# Nanobody mutants against Sutterella TnpB

The target is the IS66 family insertion sequence element accessory protein TnpB from Sutterella.

Target sequence: MKLDFGDRRITIVLAPVDMRYGYAALSRFAQERLFIDPDGGGDVVVFVGKHRKTAKVIWSDVCGGWLLYRRLHQQKFARFMAKLESQTVLNFTADEVISFLDGKSKTG

Starting nanobody, numbered sequentially along the chain: QVQLVESGGGLVQPGGRLRLSCAASGFTSSINFMQWYRQSPGTERELVAAIQVGSGRGDYGDSVKGRFTISRDNAKTTVYLEMNSLKPEDTATYYCSALTEDGEYWGRGTQVTVSS

A model of the two together, with the target as the first chain:
């Protein structure tokens, strides 16, 4: 399967969120804590589980909301980190997020 | 040892401006987002603005859009809130928060008072 998020902006949430949440609860978190509305169609929000074995991705199109659930069998999702002398900075393109969801890692 | 320290609050007349700072120190995990909340006596704490630390993307509540700007200094993990065209309704204690891989952290707050 090939995902295409178009021109949507990508947000990755690493903070602890209850990964049992469905679309509505995840969307509410994004709206209330980040001022990002996945129903607006311009944003993709990625939630990574605490153990990095699961991820949930929410976005919408003209027909409705999408929730993608990805669980890796044996591997973990790579950590979203760039190594710097100062505080670690997270910055991903849409292609990098799609690659990450396919079990590939971002090299920093 | 983890700390968030707000500064830059004060008394200002309506139409004035202030710049708040939030300095983060002691963090060993990645800071995902930094946020400004505010609270007036007798009200619930209200999210004002949030910044995605990695990209620098800021997002805002409707009541402050066009007047407030959130920004960051990646090298020092300091986040700023530039507040322009201040109104009496902006009077509140402003709190900085950080969303990290390990959870959520809060500062002690800085007072902003907008009064004639």
């Amino acid at each position: 399967m090939k995902l295409d998020f178009g021109d949507r902006r990508i947000t990755i949430v690493l903070a602890p969120v209850d990964m049992r949440y469905g679309y509505a609860a995840l969307s509410r978190f994004a709206q209330e804590r980040l001022f990002i509305d996945p129903d607006g169609g311009g944003d993709v929000v990625v939630f990574v589980g605490k153990h990095r074995k699961t991820a949930k991705v929410i976005w919408s199109d003209v027909c409705g909301g999408w929730l993608l659930y990805r669980r890796l069998h044996q591997q973990k999702f790579a950590r979203f980190m760039a190594k710097l002398e100062s505080q670690t900075v997270l910055n991903f393109t849409a292609d990098e997020v799609i690659s990450f969801l396919d079990g590939k890692s971002k090299t920093g | 040892q983890v700390q968030l320290v707000e500064s830059g609050g004060g008394l200002v007349q309506p139409g004035g401006r202030l710049r708040l700072s939030c300095a983060a120190s002691g963090f060993t995990s990645s800071i995902n987002f930094m946020q400004w909340y505010r609270q007036s006596p007798g009200t619930e704490r209200e999210l004002v603005a949030a910044i995605q630390v990695g990209s620098g993307r800021g997002d805002y509540g409707d009541s402050v859009k066009g007047r407030f700007t959130i920004s960051r200094d990646n090298a020092k993990t300091t986040v700023y809130l530039e507040m322009n065209s201040l109104k009496p309704e902006d009077t509140a204690t402003y709190y900085c928060s950080a969303l990290t891989e390990d959870g959520e952290y809060w500062g002690r707050g800085t007072q902003v008072t907008v009064s004639s």

All structures and binding changes described here are computed predictions rather than experimental observations.

1. Q: The nanobody's D59, in CDR2, rests against the target's F35. What follows from changing D to E at position 59?

A: The mutant ranks far lower than the starting sequence, and no reliable complex is predicted. Glutamate keeps the charge but is longer, so the fit beside F35 may be sensitive to length.

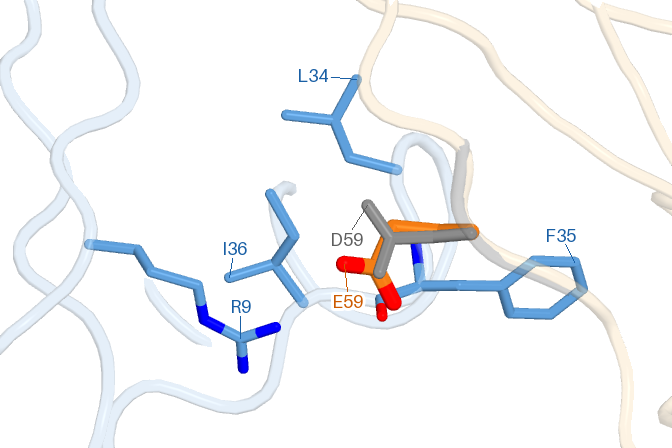
D to E at position 59 near target R9, L34, F35 and I36, with the old side chain gray, the new one orange and target residues blue. These views use one predicted model apiece and draw its polar contacts as dashes; the text counts only contacts that most of the models share.

2. Q: L99 in CDR3 only grazes the target's A15, R33 and L34. How does a mutation from L to N at position 99 fare?

A: It is expected to hurt badly, leaving the binding mode uncertain. A polar amide probably suits the nonpolar A15 and L34 less well than leucine does.

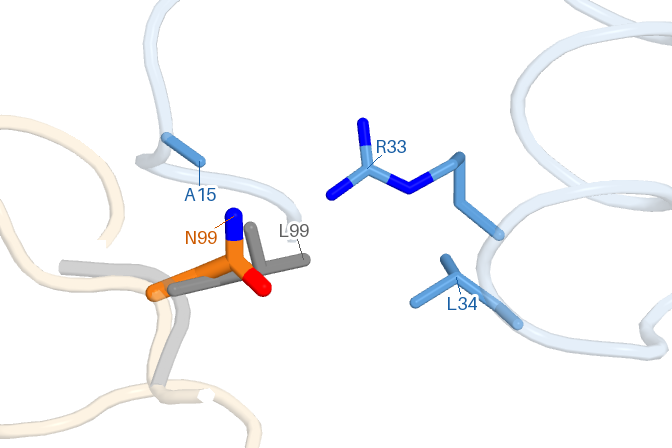
L to N at position 99, with target A15, R33 and L34.

3. Q: In CDR1, I31 has no consistent target contact, while N32 lies against the target's L14 and hydrogen-bonds to the backbone of I12 and L14. What about I to R at position 31 with N to K at position 32?

A: The pair is predicted to be very harmful, and the nanobody cannot be placed with confidence. Lysine may fail to reproduce the short amide's backbone bonds, but either mutation could be responsible.

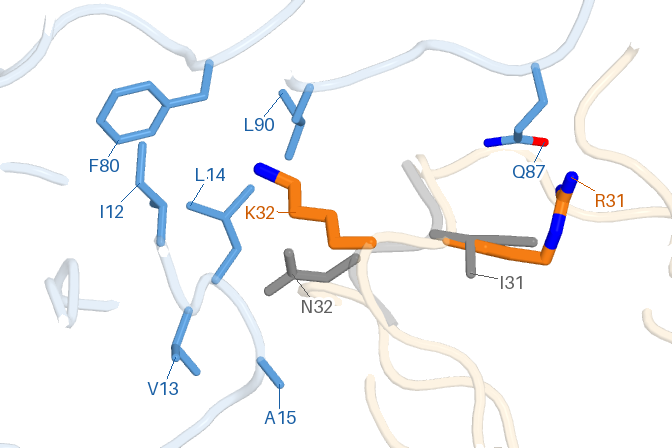
I to R at position 31 and N to K at position 32, near target I12, V13, L14 and A15.

4. Q: T100 in CDR3 brushes the target's L14, A15 and P16. What does T to K at position 100 do?

A: This mutant ranks much lower and has no dependable docked structure. A long, charged side chain may be unwelcome by this nonpolar loop, although such faint contacts explain little.

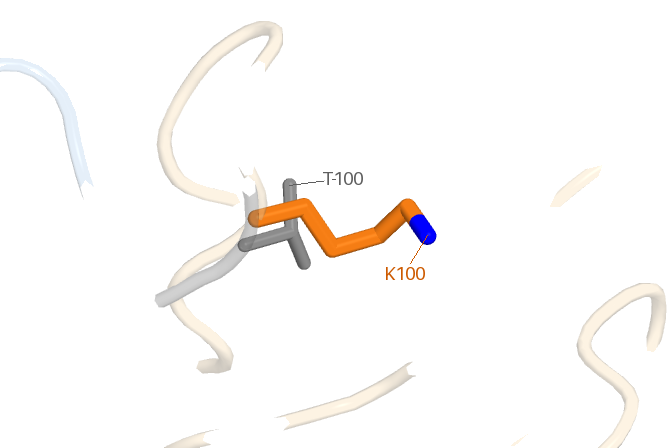
T to K at position 100, with no target residue near enough to be drawn.

5. Q: S30 in CDR1 makes glancing contact with the target's M81. What is the effect of S to I at position 30?

A: It is expected to help, and the mutant becomes the parent sequence. I30 lightly touches the target's L14 and M81, and the nanobody's S55 now meets the target's L90. An aliphatic side chain plausibly suits these greasy neighbors better than a hydroxyl.

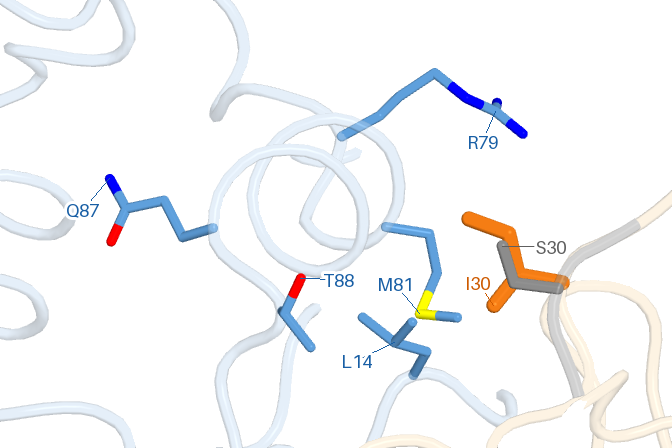
S to I at position 30, with target L14, R79, M81, Q87 and T88.

6. Q: G103 in CDR3 just reaches the target's P16. How does G to N at position 103 compare with the parent sequence?

A: It ranks far lower, with no trustworthy binding arrangement. The loop may need glycine's small size or unusual backbone freedom.

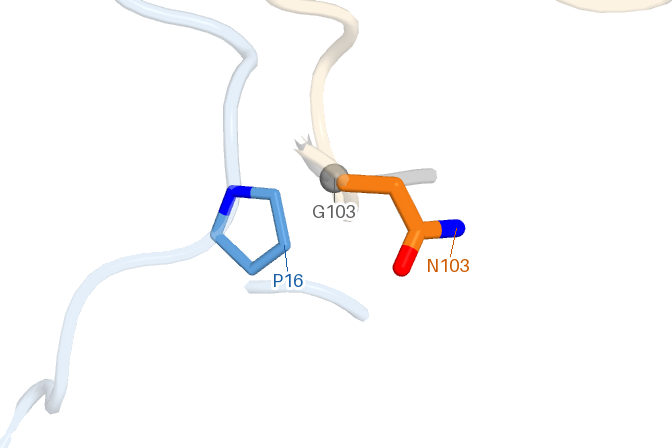
G to N at position 103, beside target P16.

7. Q: E104 in CDR3 forms a salt bridge with the target's R33. What happens with E to G at position 104?

A: The mutation is predicted to be very harmful, and no convincing complex emerges. Glycine cannot pair with this helix arginine, and it may also loosen CDR3.

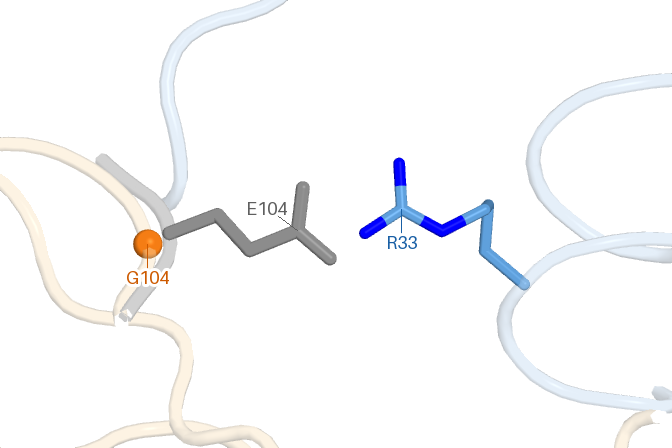
E to G at position 104, beside target R33.

8. Q: Q52 in CDR2 sits against the target's T11 and hydrogen-bonds to it. What comes of Q to N at position 52?

A: It is expected to hurt greatly, and the nanobody's placement becomes doubtful. Asparagine offers the same amide on a shorter arm, which may not reach this strand residue.

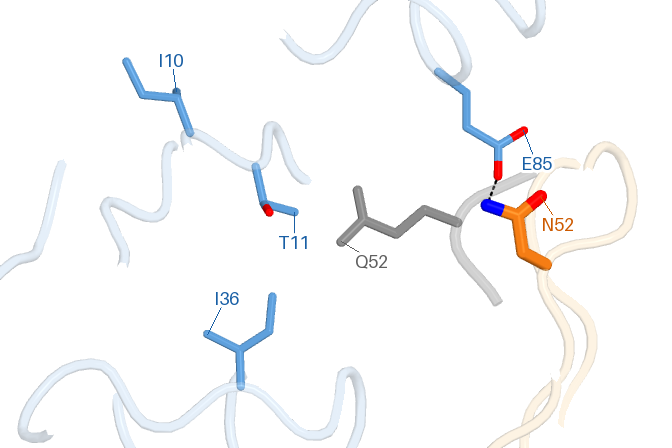
Q to N at position 52, with target I10, T11, I36 and E85.

9. Q: In the parent sequence, N32 bonds to the backbone of the target's I12 and L14 and lies against V13 and L14. E101 in CDR3 skims the target's L14 and P16. How do N to M at position 32 and E to L at position 101 fare together?

A: The mutant ranks far lower and yields no reliable structure of the complex. Methionine cannot replace the amide's hydrogen bonds, a plausible cause, though the mutation at 101 may contribute.

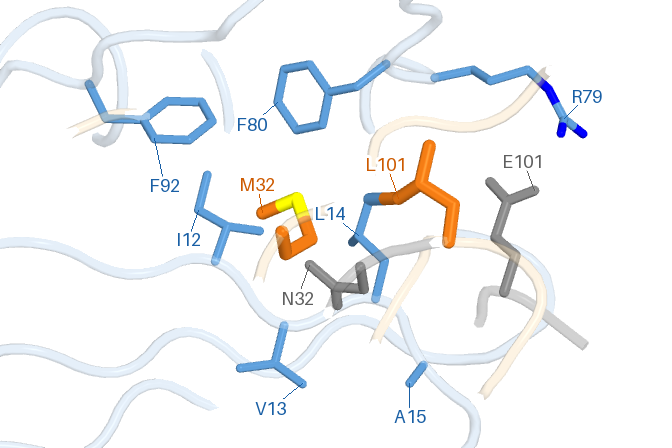
N to M at position 32 and E to L at position 101, near target I12, V13, L14 and R79.

10. Q: F33 in CDR1 presses against the target's T11, V13 and L34. What does F to A at position 33 do?

A: It is predicted to be harmful. A33 keeps only a faint touch on L34, and the nanobody shifts, with Q52 and S55 losing their packing against target T11 and L90. Its I30 now meets target F80 and L90, and its L99 meets target F29, but these apparently cannot make up for the ring that bridged strand and helix.

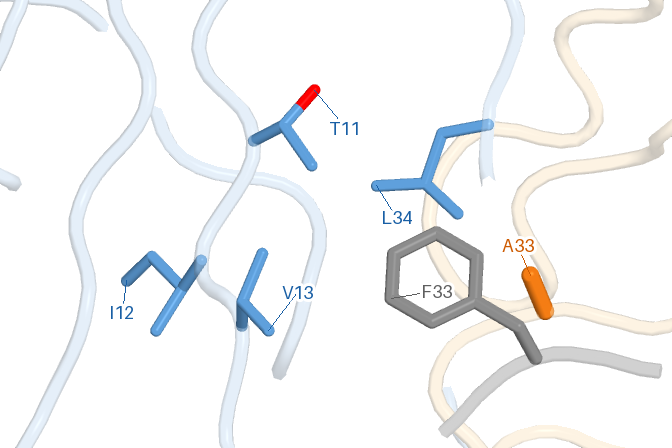
F to A at position 33, with target T11, I12, V13 and L34.

11. Q: The parent sequence's I30 lightly touches the target's L14 and M81. What about I to R at position 30?

A: The mutant ranks much lower, and its docking is unresolved. A positive charge is probably a poor match for these hydrophobic neighbors.

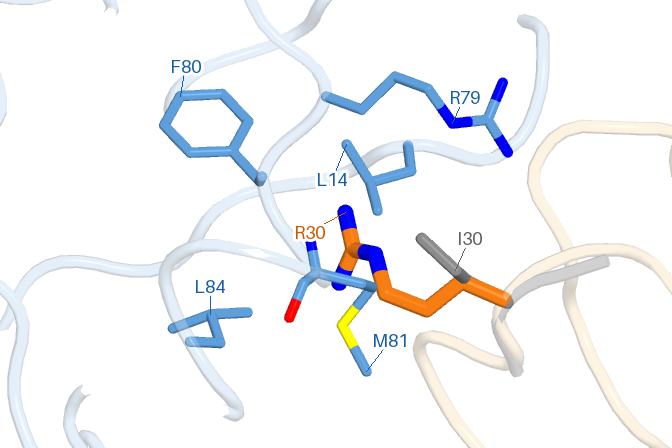
I to R at position 30, with target L14, R79, F80, M81 and L84.

12. Q: I30 skims the target's L14 and M81, and T100 skims its A15 and P16. What results from I to V at position 30 plus T to V at position 100?

A: Together they are expected to hurt severely, with no credible complex predicted. One shortens a side chain and the other removes a hydroxyl, but the light contacts do not explain so large a drop or show which matters.

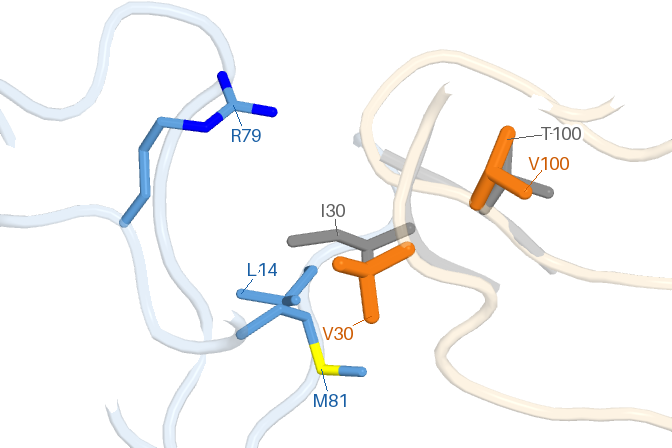
I to V at position 30 and T to V at position 100, with target L14, R79 and M81.

13. Q: Starting again from I30, at the edge of the target's L14 and M81, how does I to L at position 30 fare?

A: It is predicted to be harmless, ranking about level, and the parent sequence keeps isoleucine. L30 settles against the target's T88 and L90, while the nanobody's N32 and S55 lose their packing with target V13 and L90. The gains and losses seem to cancel.

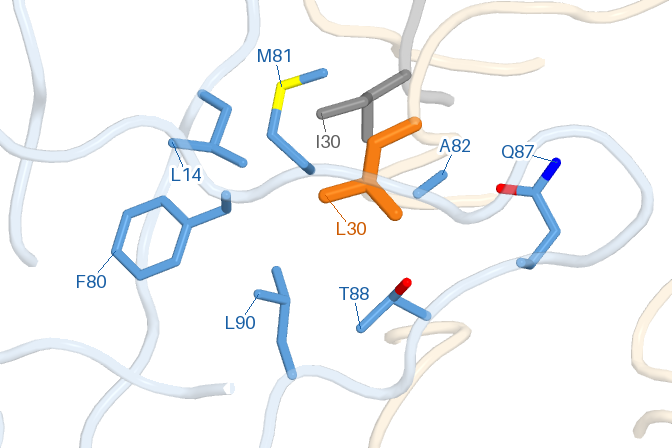
I to L at position 30, with target L14, M81, T88 and L90.

14. Q: I31 has no lasting target contact. R57 in CDR2 forms a salt bridge with the target's D43 and lies against I36 and the like-charged R9. What follows from I to L at position 31 with R to Y at position 57?

A: The pair is predicted to be highly harmful, and no binding mode is well supported. Tyrosine removes the charge clash with R9 but also the salt bridge, which may matter more. The effect of L31 cannot be separated out.

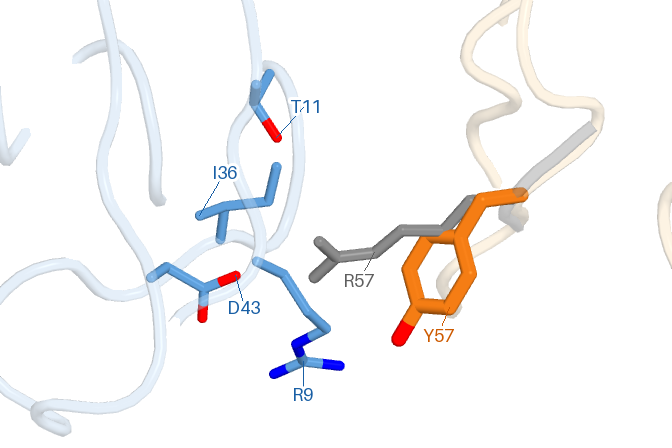
R to Y at position 57, with target R9, T11, I36 and D43.

15. Q: I30 grazes the target's L14 and M81, while I31 makes no regular contact. What about I to F at position 30 with I to Y at position 31?

A: The mutant ranks far lower. F30 lies against the target's E85, Q87, T88 and L90, and Y31 brushes L90. However, the nanobody's N32 loses its backbone bond to target L14 and its packing on V13, and its S55 leaves target L90. The added bulk may pull CDR1 away from the strand.

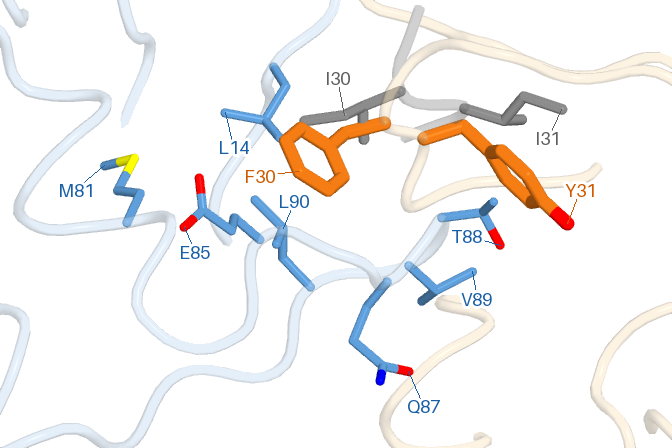
I to F at position 30 and I to Y at position 31, with target L14, E85, Q87, T88 and L90.

16. Q: A50 in CDR2 rests on the target's L34, and E101 brushes its L14 and P16. What is the effect of A to S at position 50 with E to D at position 101?

A: The pair is expected to help, and this mutant becomes the parent sequence. S50 only grazes L34, while D101 sits against L14. The nanobody's I31 and framework T77 gain contact with target L84 and E85 respectively, though its S55 leaves target L90. The shorter acid may allow closer seating, but neither mutation can be credited alone.

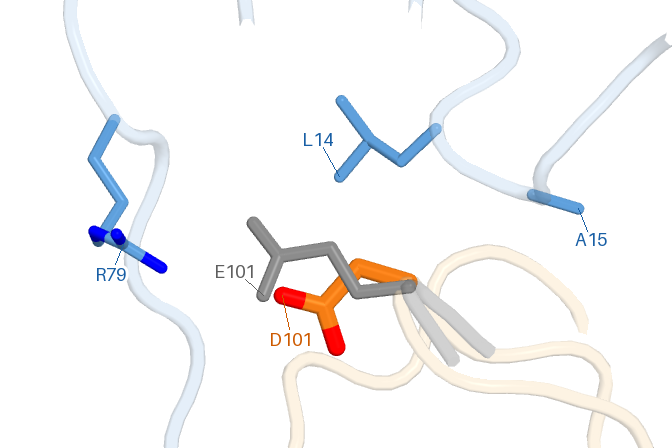
E to D at position 101, with target L14, A15 and R79.

17. Q: In the new parent sequence, L99 lies against the target's A15. What does L to K at position 99 do?

A: It is predicted to be very harmful. K99 puts a positive charge near the target's R33, and the nanobody's I31 loses contact with target L84. Repulsion probably contributes, but since neutral asparagine also ranks far lower, this position seems to need nonpolar character.

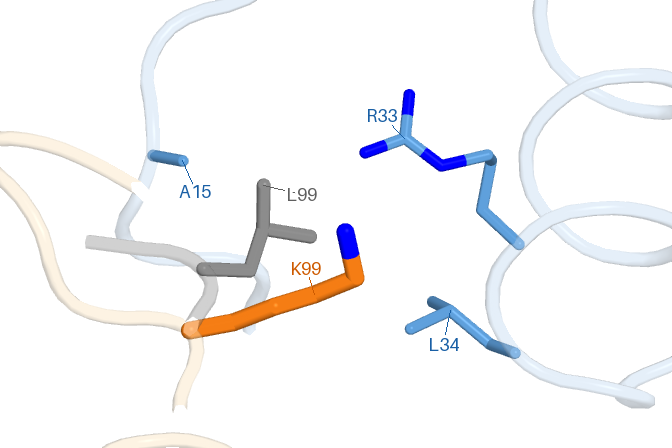
L to K at position 99, with target A15, R33 and L34.

18. Q: I30 now nestles against the target's L14, F80, M81 and A82, and E104 pairs with its R33. How do I to S at position 30 and E to N at position 104 fare?

A: The mutant ranks lower. S30 hydrogen-bonds to the backbone of target F80, and the backbones of nanobody I31 and target A82 also bond. N104 hardly reaches R33, and the nanobody's F33 loses contact with target V13. The new bonds apparently do not repay the lost packing and salt bridge, though each mutation's share is unknown.

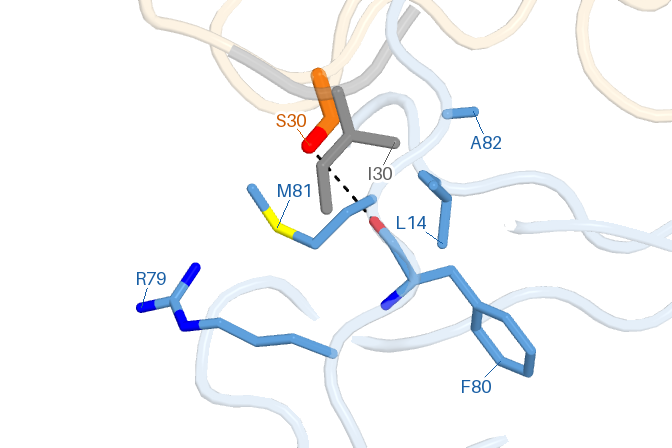
I to S at position 30, with target L14, R79, F80, M81 and A82.

19. Q: Q35 in CDR1 hydrogen-bonds to the backbone of the target's R33, and D101 rests on its L14. What comes of Q to E at position 35 with D to N at position 101?

A: They are expected to hurt badly, leaving the complex poorly defined. Charged glutamate cannot donate a hydrogen bond to a backbone carbonyl as glutamine can, which may be the cause, but losing the charge at 101 could also matter.

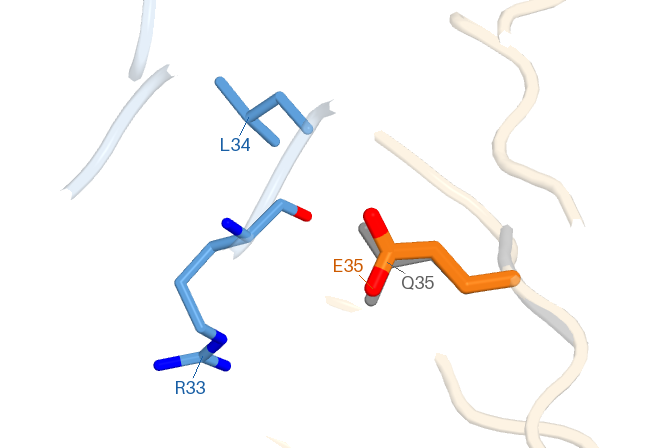
Q to E at position 35, with target R33 and L34.

The best design is mutant 16, carrying S to I at position 30, A to S at position 50 and E to D at position 101. It ranks far higher than the starting nanobody, and its predicted interface is moderately confident.

Final sequence: QVQLVESGGGLVQPGGRLRLSCAASGFTSIINFMQWYRQSPGTERELVASIQVGSGRGDYGDSVKGRFTISRDNAKTTVYLEMNSLKPEDTATYYCSALTDDGEYWGRGTQVTVSS

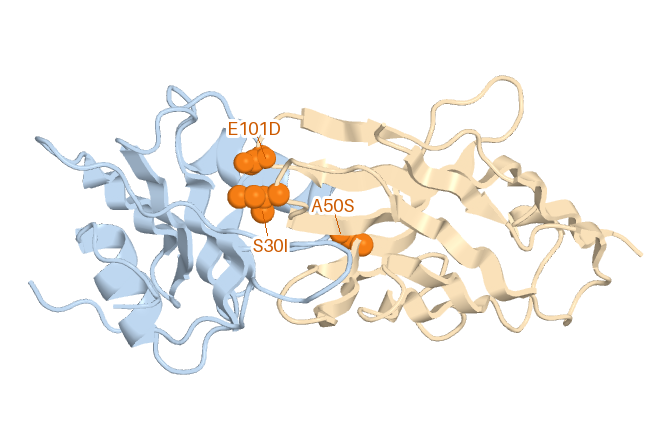
The whole final complex, with the target pale blue, the nanobody pale orange and side chains that differ from the start shown as orange spheres.

For this target, the predictions favor nonpolar packing combined with polar groups of the right length. The nanobody needs isoleucine, or perhaps leucine, at 30 near the target's L14 and M81, a large hydrophobic side chain at 33 across T11, V13 and L34, and leucine at 99 beside A15. Glutamine is preferred at 52 for the target's T11, aspartate at 59 beside F35, and glutamate at 104 for R33. Threonine at 100 and glycine at 103 are best kept.

Evidence from paired mutations is less certain, but supports keeping the nanobody's N32 and Q35 for their bonds to the target backbone, R57 for the target's D43, and S50 together with D101. The predictions argue against positive charges at 30, 99 or 100, aromatic rings at both 30 and 31, and assuming that a similar side chain or a lightly touching position is safe to swap.